Designing a minibinder against TsaE

The target is the tRNA threonylcarbamoyladenosine biosynthesis protein TsaE from Candidatus Kaiserbacteria bacterium, or possibly one domain of it. The binder is a 78-residue miniprotein.

Target sequence: MTQTTYTVAQPTDFLPIVKEILGYPYVTTGQAVVIALMGDLGAGKTTFTQQLGAVLGVSGSITSPTFTIMKQYPLTHAQFDTLVHIDAYRFESESEAVPLRLTEIFETPRTIVCLEWPERIATVVSDTAIKMNIEVGPNNDRIVTIDWPTGK

Starting binder: MITEKEAERIYRRFAKLAKKYGAEVEKLYQDADGKPFFFVILKKNGVTMVMPFNANPESKKNEKKYLKKAEEFLEEQQ

In silico complex, binder last:
């Protein structure tokens, strides 16, 4: 496991992080790229997802799915056909997620997933997920720590 | 707890809204671990929104909230 740390002072400071993720050599093929976004409410998880979506060519606003559980956005990107944005905040138990068949989504090729509050459904989050933690720093900037999956 | 009859009633409200906006709508009513779950799925212009209706007493309050959010979503996709 390799860990990288970044400082983000404004939303566009997520762009180098997005580029690093999109360029990371993945060892698993035929599966979705899952980005597990951890951090407190308001830490910047949705802001990161918005920056990722902009780079991927999402043709509309990406809004927080907190009152909804999941939104899927079609892409015309070279690597990905779909961006899936999931916010697990409202799950009170993992059994509430069963009808969404998340394991099947995570096994879908050419799919990139932004999963907010992954700790609410931890048993379905694969060890191959890119794990991103966003903390508010002392100057109201963000300290972003990424645990990259093994197997370069 | 949401019965299948109550799920159908709620679904019909979303179906009426989807028709107004020319959108697709699906319902998913399933029993998971002996507990029924109900989801409404809206799709317009390739964008999908999934709304949960848990089998608890707060589902009626969430119905109004989700109808409002669904209309906002559908307006965004016009």
């Amino acid at each position: 496991m390799t860990q990288t740390t970044y400082t983000v002072a404004q939303p566009t400071d997520f762009l180098p992080i997005v580029k690093e993720i999109l360029g990371y050599p993945y060892v698993t093929t035929g599966q979705a790229v899952v980005i597990a976004l951890m951090g407190d409410l308001g830490a910047g998880k949705t802001t990161f997802t918005q920056q990722l979506g902009a780079v991927l060519g999402v043709s509309g606003s990406i809004t927080s799915p907190t009152f909804t559980i999941m939104k899927q956005y079609p892409l015309t990107h070279a690597q990905f056909d779909t961006l899936v944005h999931i916010d697990a905040y409202r799950f009170e138990s993992e059994s509430e997620a069963v009808p969404l068949r998340l394991t099947e989504i995570f096994e879908t090729p050419r799919t990139i997933v932004c999963l907010e509050w992954p700790e609410r459904i931890a048993t379905v989050v694969s060890d191959t997920a890119i794990k991103m933690n966003i903390e508010v720093g002392p100057n109201n900037d963000r300290i972003v720590t990424i645990d990259w999956p093994t197997g370069k | 707890m949401i019965t299948e009859k109550e799920a159908e009633r709620i679904y019909r409200r979303f179906a009426k809204l989807a028709k107004k906006y020319g959108a697709e709508v699906e319902k998913l009513y399933q029993d998971a671990d002996g507990k029924p779950f109900f989801f409404v799925i809206l799709k317009k212009n390739g964008v999908t929104m999934v709304m949960p209706f848990n089998a608890n007493p707060e589902s009626k309050k969430n119905e109004k909230k989700y109808l409002k959010k669904a209309e906002e979503f559908l307006e965004e996709q016009q």

The site on the target comprises a strand (I69 to P74), the loop before it (S61 and P65 to T68), another loop (R90, E92, S93) and a helical patch (S95, E96, V98, P99, L100). All structures and binding effects here are a model's estimates, not measurements. Each mutant changes one binder residue and is compared with the parent, the best design so far. The first parent is the starting binder, which the model cannot place on the target with confidence.

Mutant 1. K65->E, in the binder's second helix, leaves predicted binding about the same. The charge reverses, but neither version has a reliable position on the target, so there are no contacts to compare.

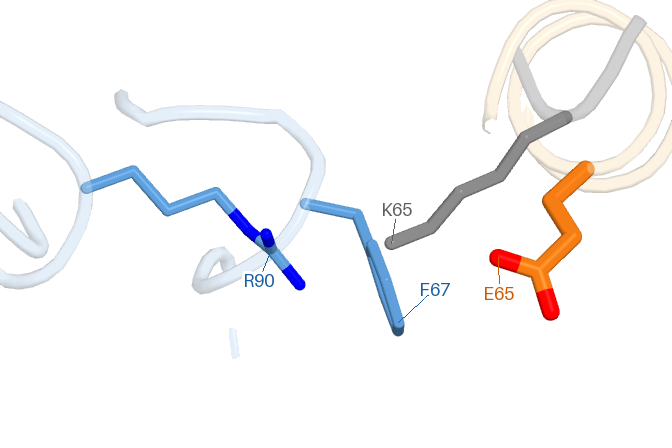
K65->E near target F67 and R90, with the old side chain in gray, the new one in orange and target residues in blue. Dashes in these pictures mark polar contacts in a single prediction; the text follows the consensus of the predictions, so the two can differ.

Mutant 2. With F39->I, in the second strand, the modelled interaction holds level. An aromatic ring gives way to a smaller, branched hydrophobic group, and the docking remains uncertain.

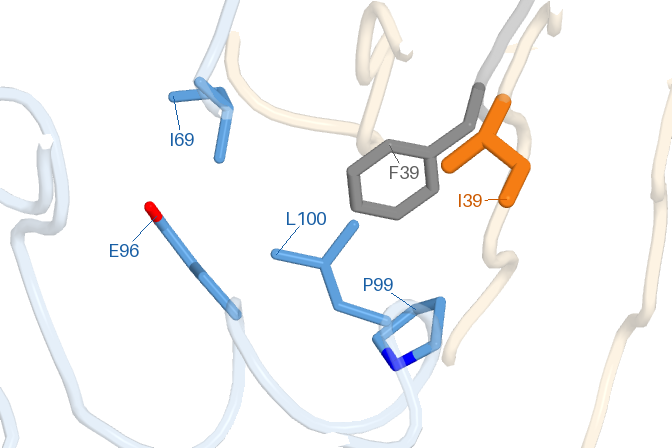
F39->I with target I69, E96, P99 and L100.

Mutant 3. K65->Y is predicted to impair binding. A bulky ring may suit this helix position less well than flexible lysine or glutamate, though no dependable contacts support that idea.

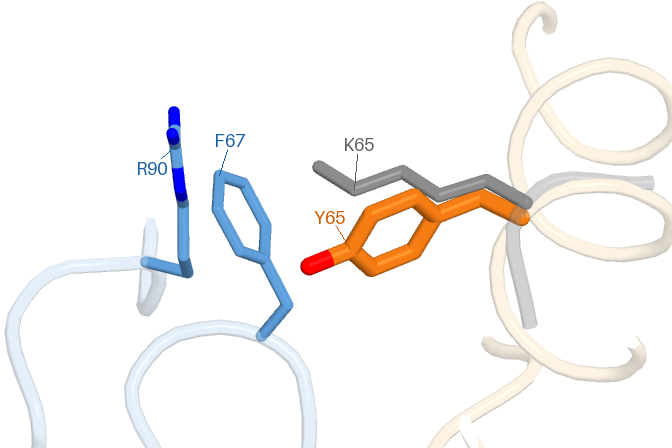
K65->Y with target F67 and R90.

Mutant 4. N45->T, in the loop before the third strand, makes the binder less likely to bind, by the model. The complex is still poorly defined. Asparagine tolerates turn geometries that threonine disfavors, so the cost may lie in the binder's own fold.

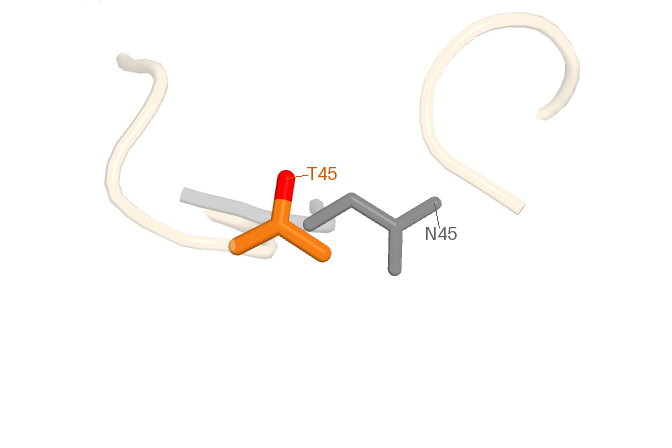
N45->T, with no target residue close enough to be drawn.

Mutant 5. E76->D has no clear effect on predicted binding. It keeps the negative charge near the end of the second helix while shortening the side chain, and the binder's placement stays unresolved.

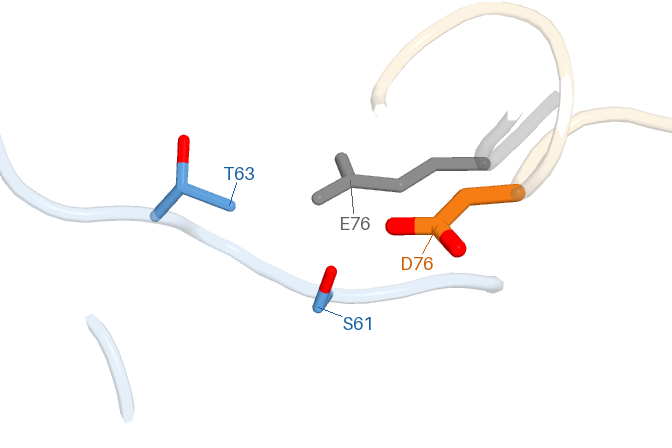
E76->D with target S61 and T63.

Mutant 6. After F37->Y, in the second strand, the binder is about as likely to bind, by the model. The tyrosine rests against target E96 and P99, whereas the parent has no settled placement. Rings often pack well on proline, but this contact brings no overall gain, and the parent stays.

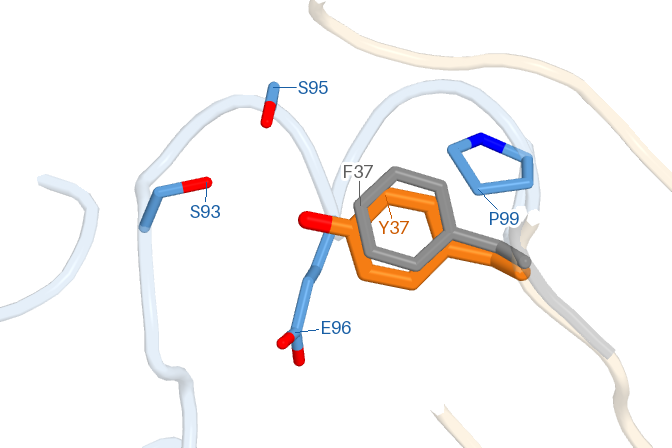
F37->Y with target S93, S95, E96 and P99.

Mutant 7. M51->A weakens the modelled interaction. It removes most of a hydrophobic side chain from the third strand, which could cost packing within the binder or against the target. Neither version docks clearly enough to tell.

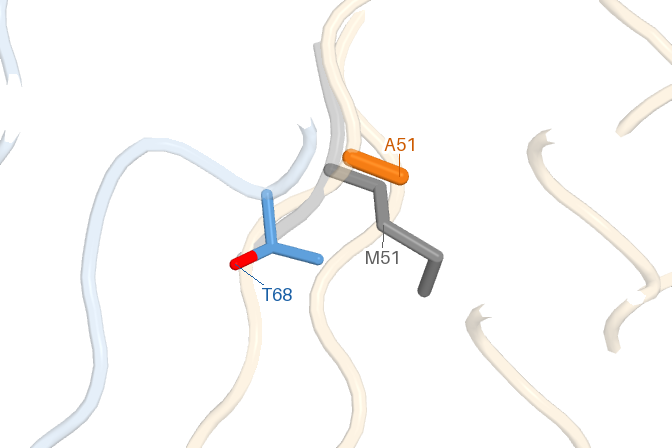
M51->A with target T68.

Mutant 8. G46->S is predicted to diminish binding. Again there are no trustworthy contacts to explain it. Like its neighbor N45, this loop glycine may permit a backbone turn that its replacement strains.

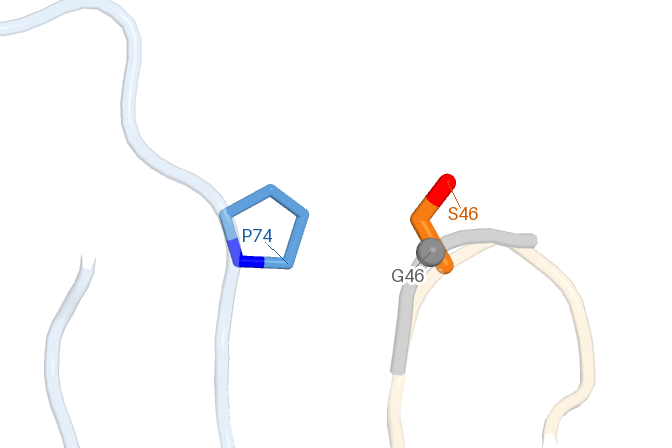
G46->S with target P74.

Mutant 9. K65->Q leaves the modelled interaction much as it is. The glutamine lies against target F67, a contact the uncertain parent cannot establish, yet the mutant does not displace it. Position 65 thus seems to accept flexible polar side chains of any charge more readily than tyrosine.

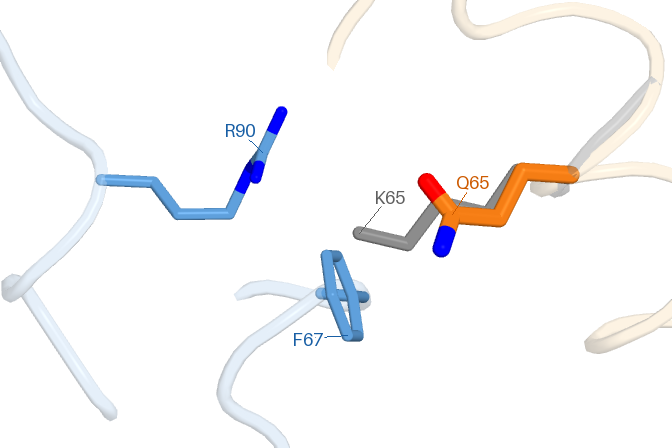
K65->Q with target F67 and R90.

Mutant 10. T48->I, in the third strand, makes little difference to predicted binding. Both residues branch at the beta carbon and suit a strand, and neither gives a well-defined complex. The starting binder is still the parent.

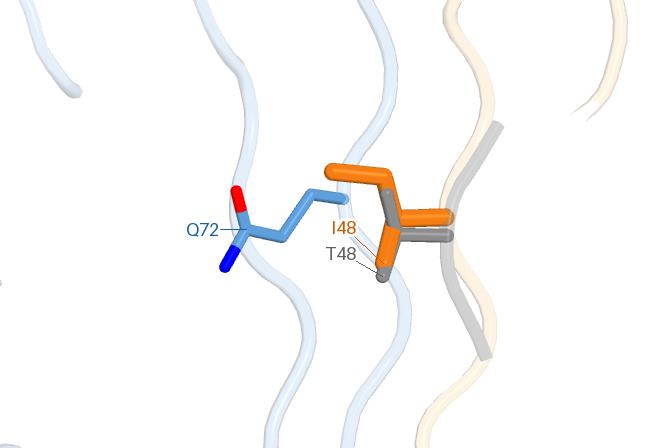
T48->I with target Q72.

Mutant 11. P52->G, in the third strand, is predicted to improve binding. Where the proline version has no settled placement, the glycine just grazes target I69 and R90. So little contact hardly explains the gain, and the backbone is the likelier cause. Proline lacks an amide hydrogen and interrupts strand pairing, while glycine restores that donor and removes the ring's bulk. This mutant becomes the parent.

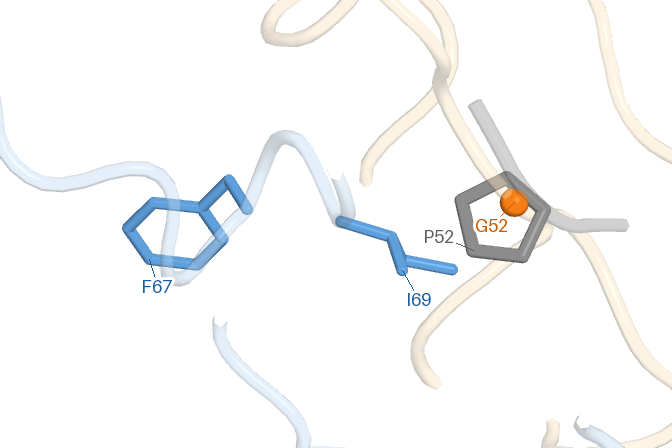
P52->G with target F67 and I69.

Mutant 12. With K69->E, in the second helix, the modelled interaction gets much stronger. The lysine only leans on target F67. The glutamate touches target P65 and F67, and hydrogen-bonds to the backbone of T66, F67 and T68 and to the T68 side chain. A carboxylate can accept bonds from several loop amides at once, which lysine cannot, and this probably anchors the helix. Elsewhere, binder F37 gains contact with target S95 and P99, and binder M51 with target F67. The new parent carries both G52 and E69.

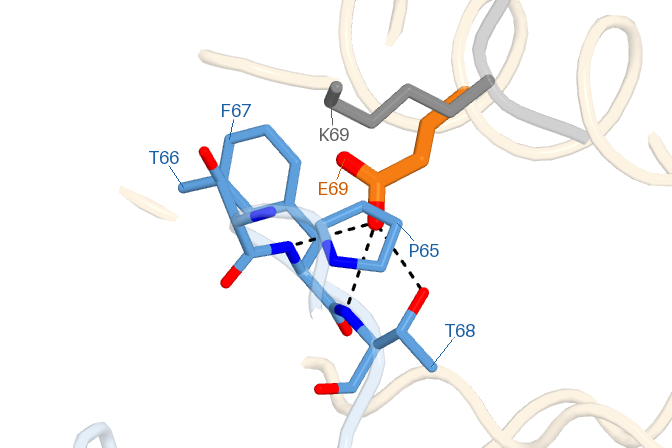
K69->E with target P65, T66, F67 and T68.

Mutant 13. V50->T, in the third strand, is neutral for predicted binding. Both residues make backbone hydrogen bonds with target I69 and M70 and pack against M70. Threonine has nearly the shape of valine, so the strand pairing apparently survives the added polarity. V50 stays.

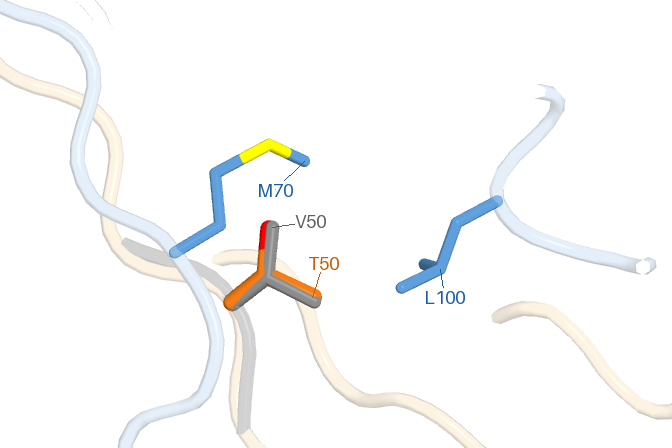
V50->T with target M70 and L100.

Mutant 14. F39->M neither boosts nor diminishes predicted binding appreciably. The phenylalanine touches target F91, P99 and L100, and methionine keeps the last two while trading F91 for I69. Binder F37 loses target S95 and E96, and binder E76 loses its hydrogen bond to target S61, without evident net cost. Taken with the isoleucine mutant, this suggests that several hydrophobic shapes can serve here. F39 stays.

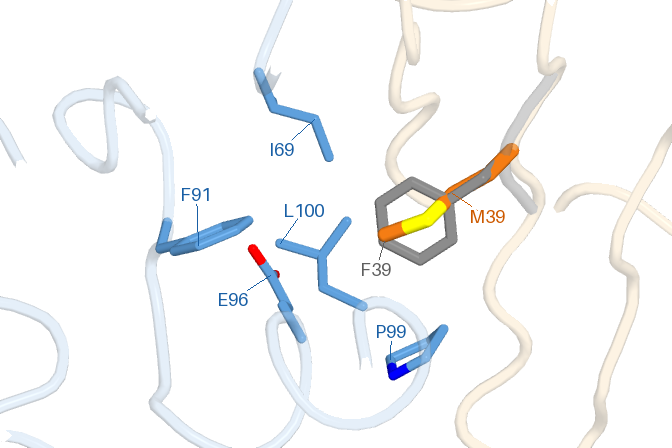
F39->M with target I69, F91, E96, P99 and L100.

Mutant 15. The modelled interaction gets weaker with T48->N. Like threonine, asparagine packs on target Q72 and pairs with its backbone, and it even adds a hydrogen bond to that residue. Binder F37 loses target S95, but the previous mutant tolerates that loss. A plausible cause is that asparagine favors strands less than threonine or isoleucine does, so an extra hydrogen bond need not mean a net gain.

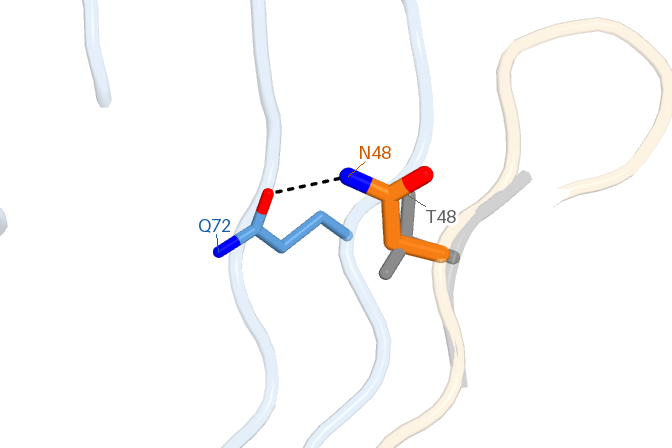
T48->N with target Q72.

Mutant 16. F37->D leaves the binder roughly as likely to bind, by the model. The phenylalanine covers target S95, E96 and P99, while the short aspartate reaches only P99, and binder M51 loses target F67. The contacts do not explain why this costs so little, but the ring appears dispensable. The parent keeps F37.

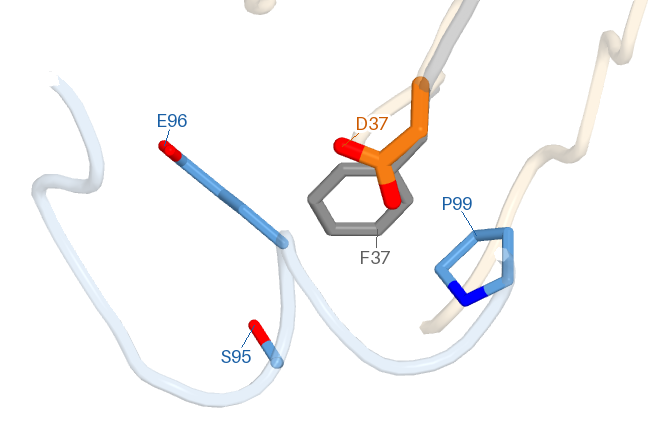
F37->D with target S95, E96 and P99.

Mutant 17. A32->V, in the first strand, is predicted to boost binding. Alanine makes no lasting contact with the target, whereas valine reaches target V98 and P99. Its two extra methyl groups probably cover more of this hydrophobic patch, and its branching suits a strand. Binder F39 also shifts from target F91 to I69. The mutation is kept.

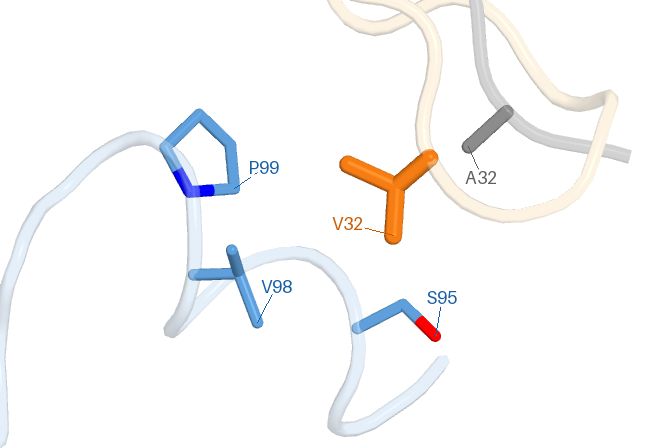
A32->V with target S95, V98 and P99.

The best design combines P52->G, K69->E and A32->V. It is far more likely to bind than the starting binder, by the model, and its interface is predicted with confidence.

Final binder: MITEKEAERIYRRFAKLAKKYGAEVEKLYQDVDGKPFFFVILKKNGVTMVMGFNANPESKKNEKKYLKEAEEFLEEQQ

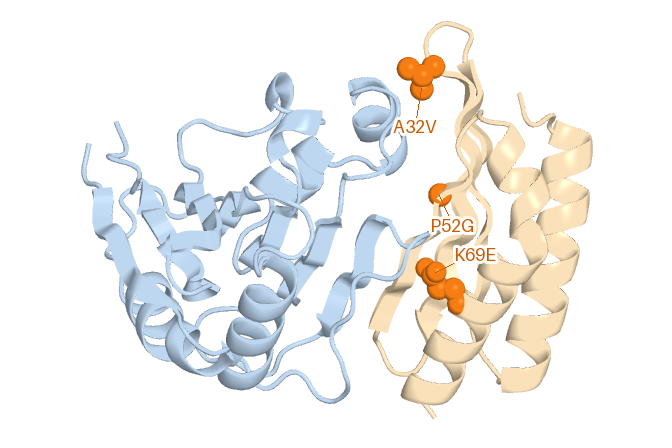
The whole final complex, with the target in pale blue, the binder in pale orange and the side chains that differ from the start as orange spheres.

What the predictions favor is, first, an acidic side chain facing the target's P65 to T68 loop. Glutamate at binder position 69 supplies it and gives the largest predicted gain. Binder M51, N62, K65 and Y66 join it in surrounding target F67.

Second, they favor a binder strand that pairs with the target's backbone: T48 with target Q72, V50 with I69 and M70, and G52 with F67. Beta-branched residues suit positions 48 and 50, and glycine suits 52.

Third, they favor hydrophobic cover for target V98, P99 and L100. Valine at binder position 32 does better than alanine, and L28, Q30, F37 and F39 also touch this patch, with some freedom of choice at 37 and 39. Nearby, binder K35 forms a salt bridge with target E92, though no mutant tests its worth.

The predictions argue against proline at binder position 52, lysine at 69 and asparagine at 48. On weaker evidence, from designs with uncertain docking, they also advise avoiding tyrosine at 65, alanine at 51, threonine at 45 and serine at 46.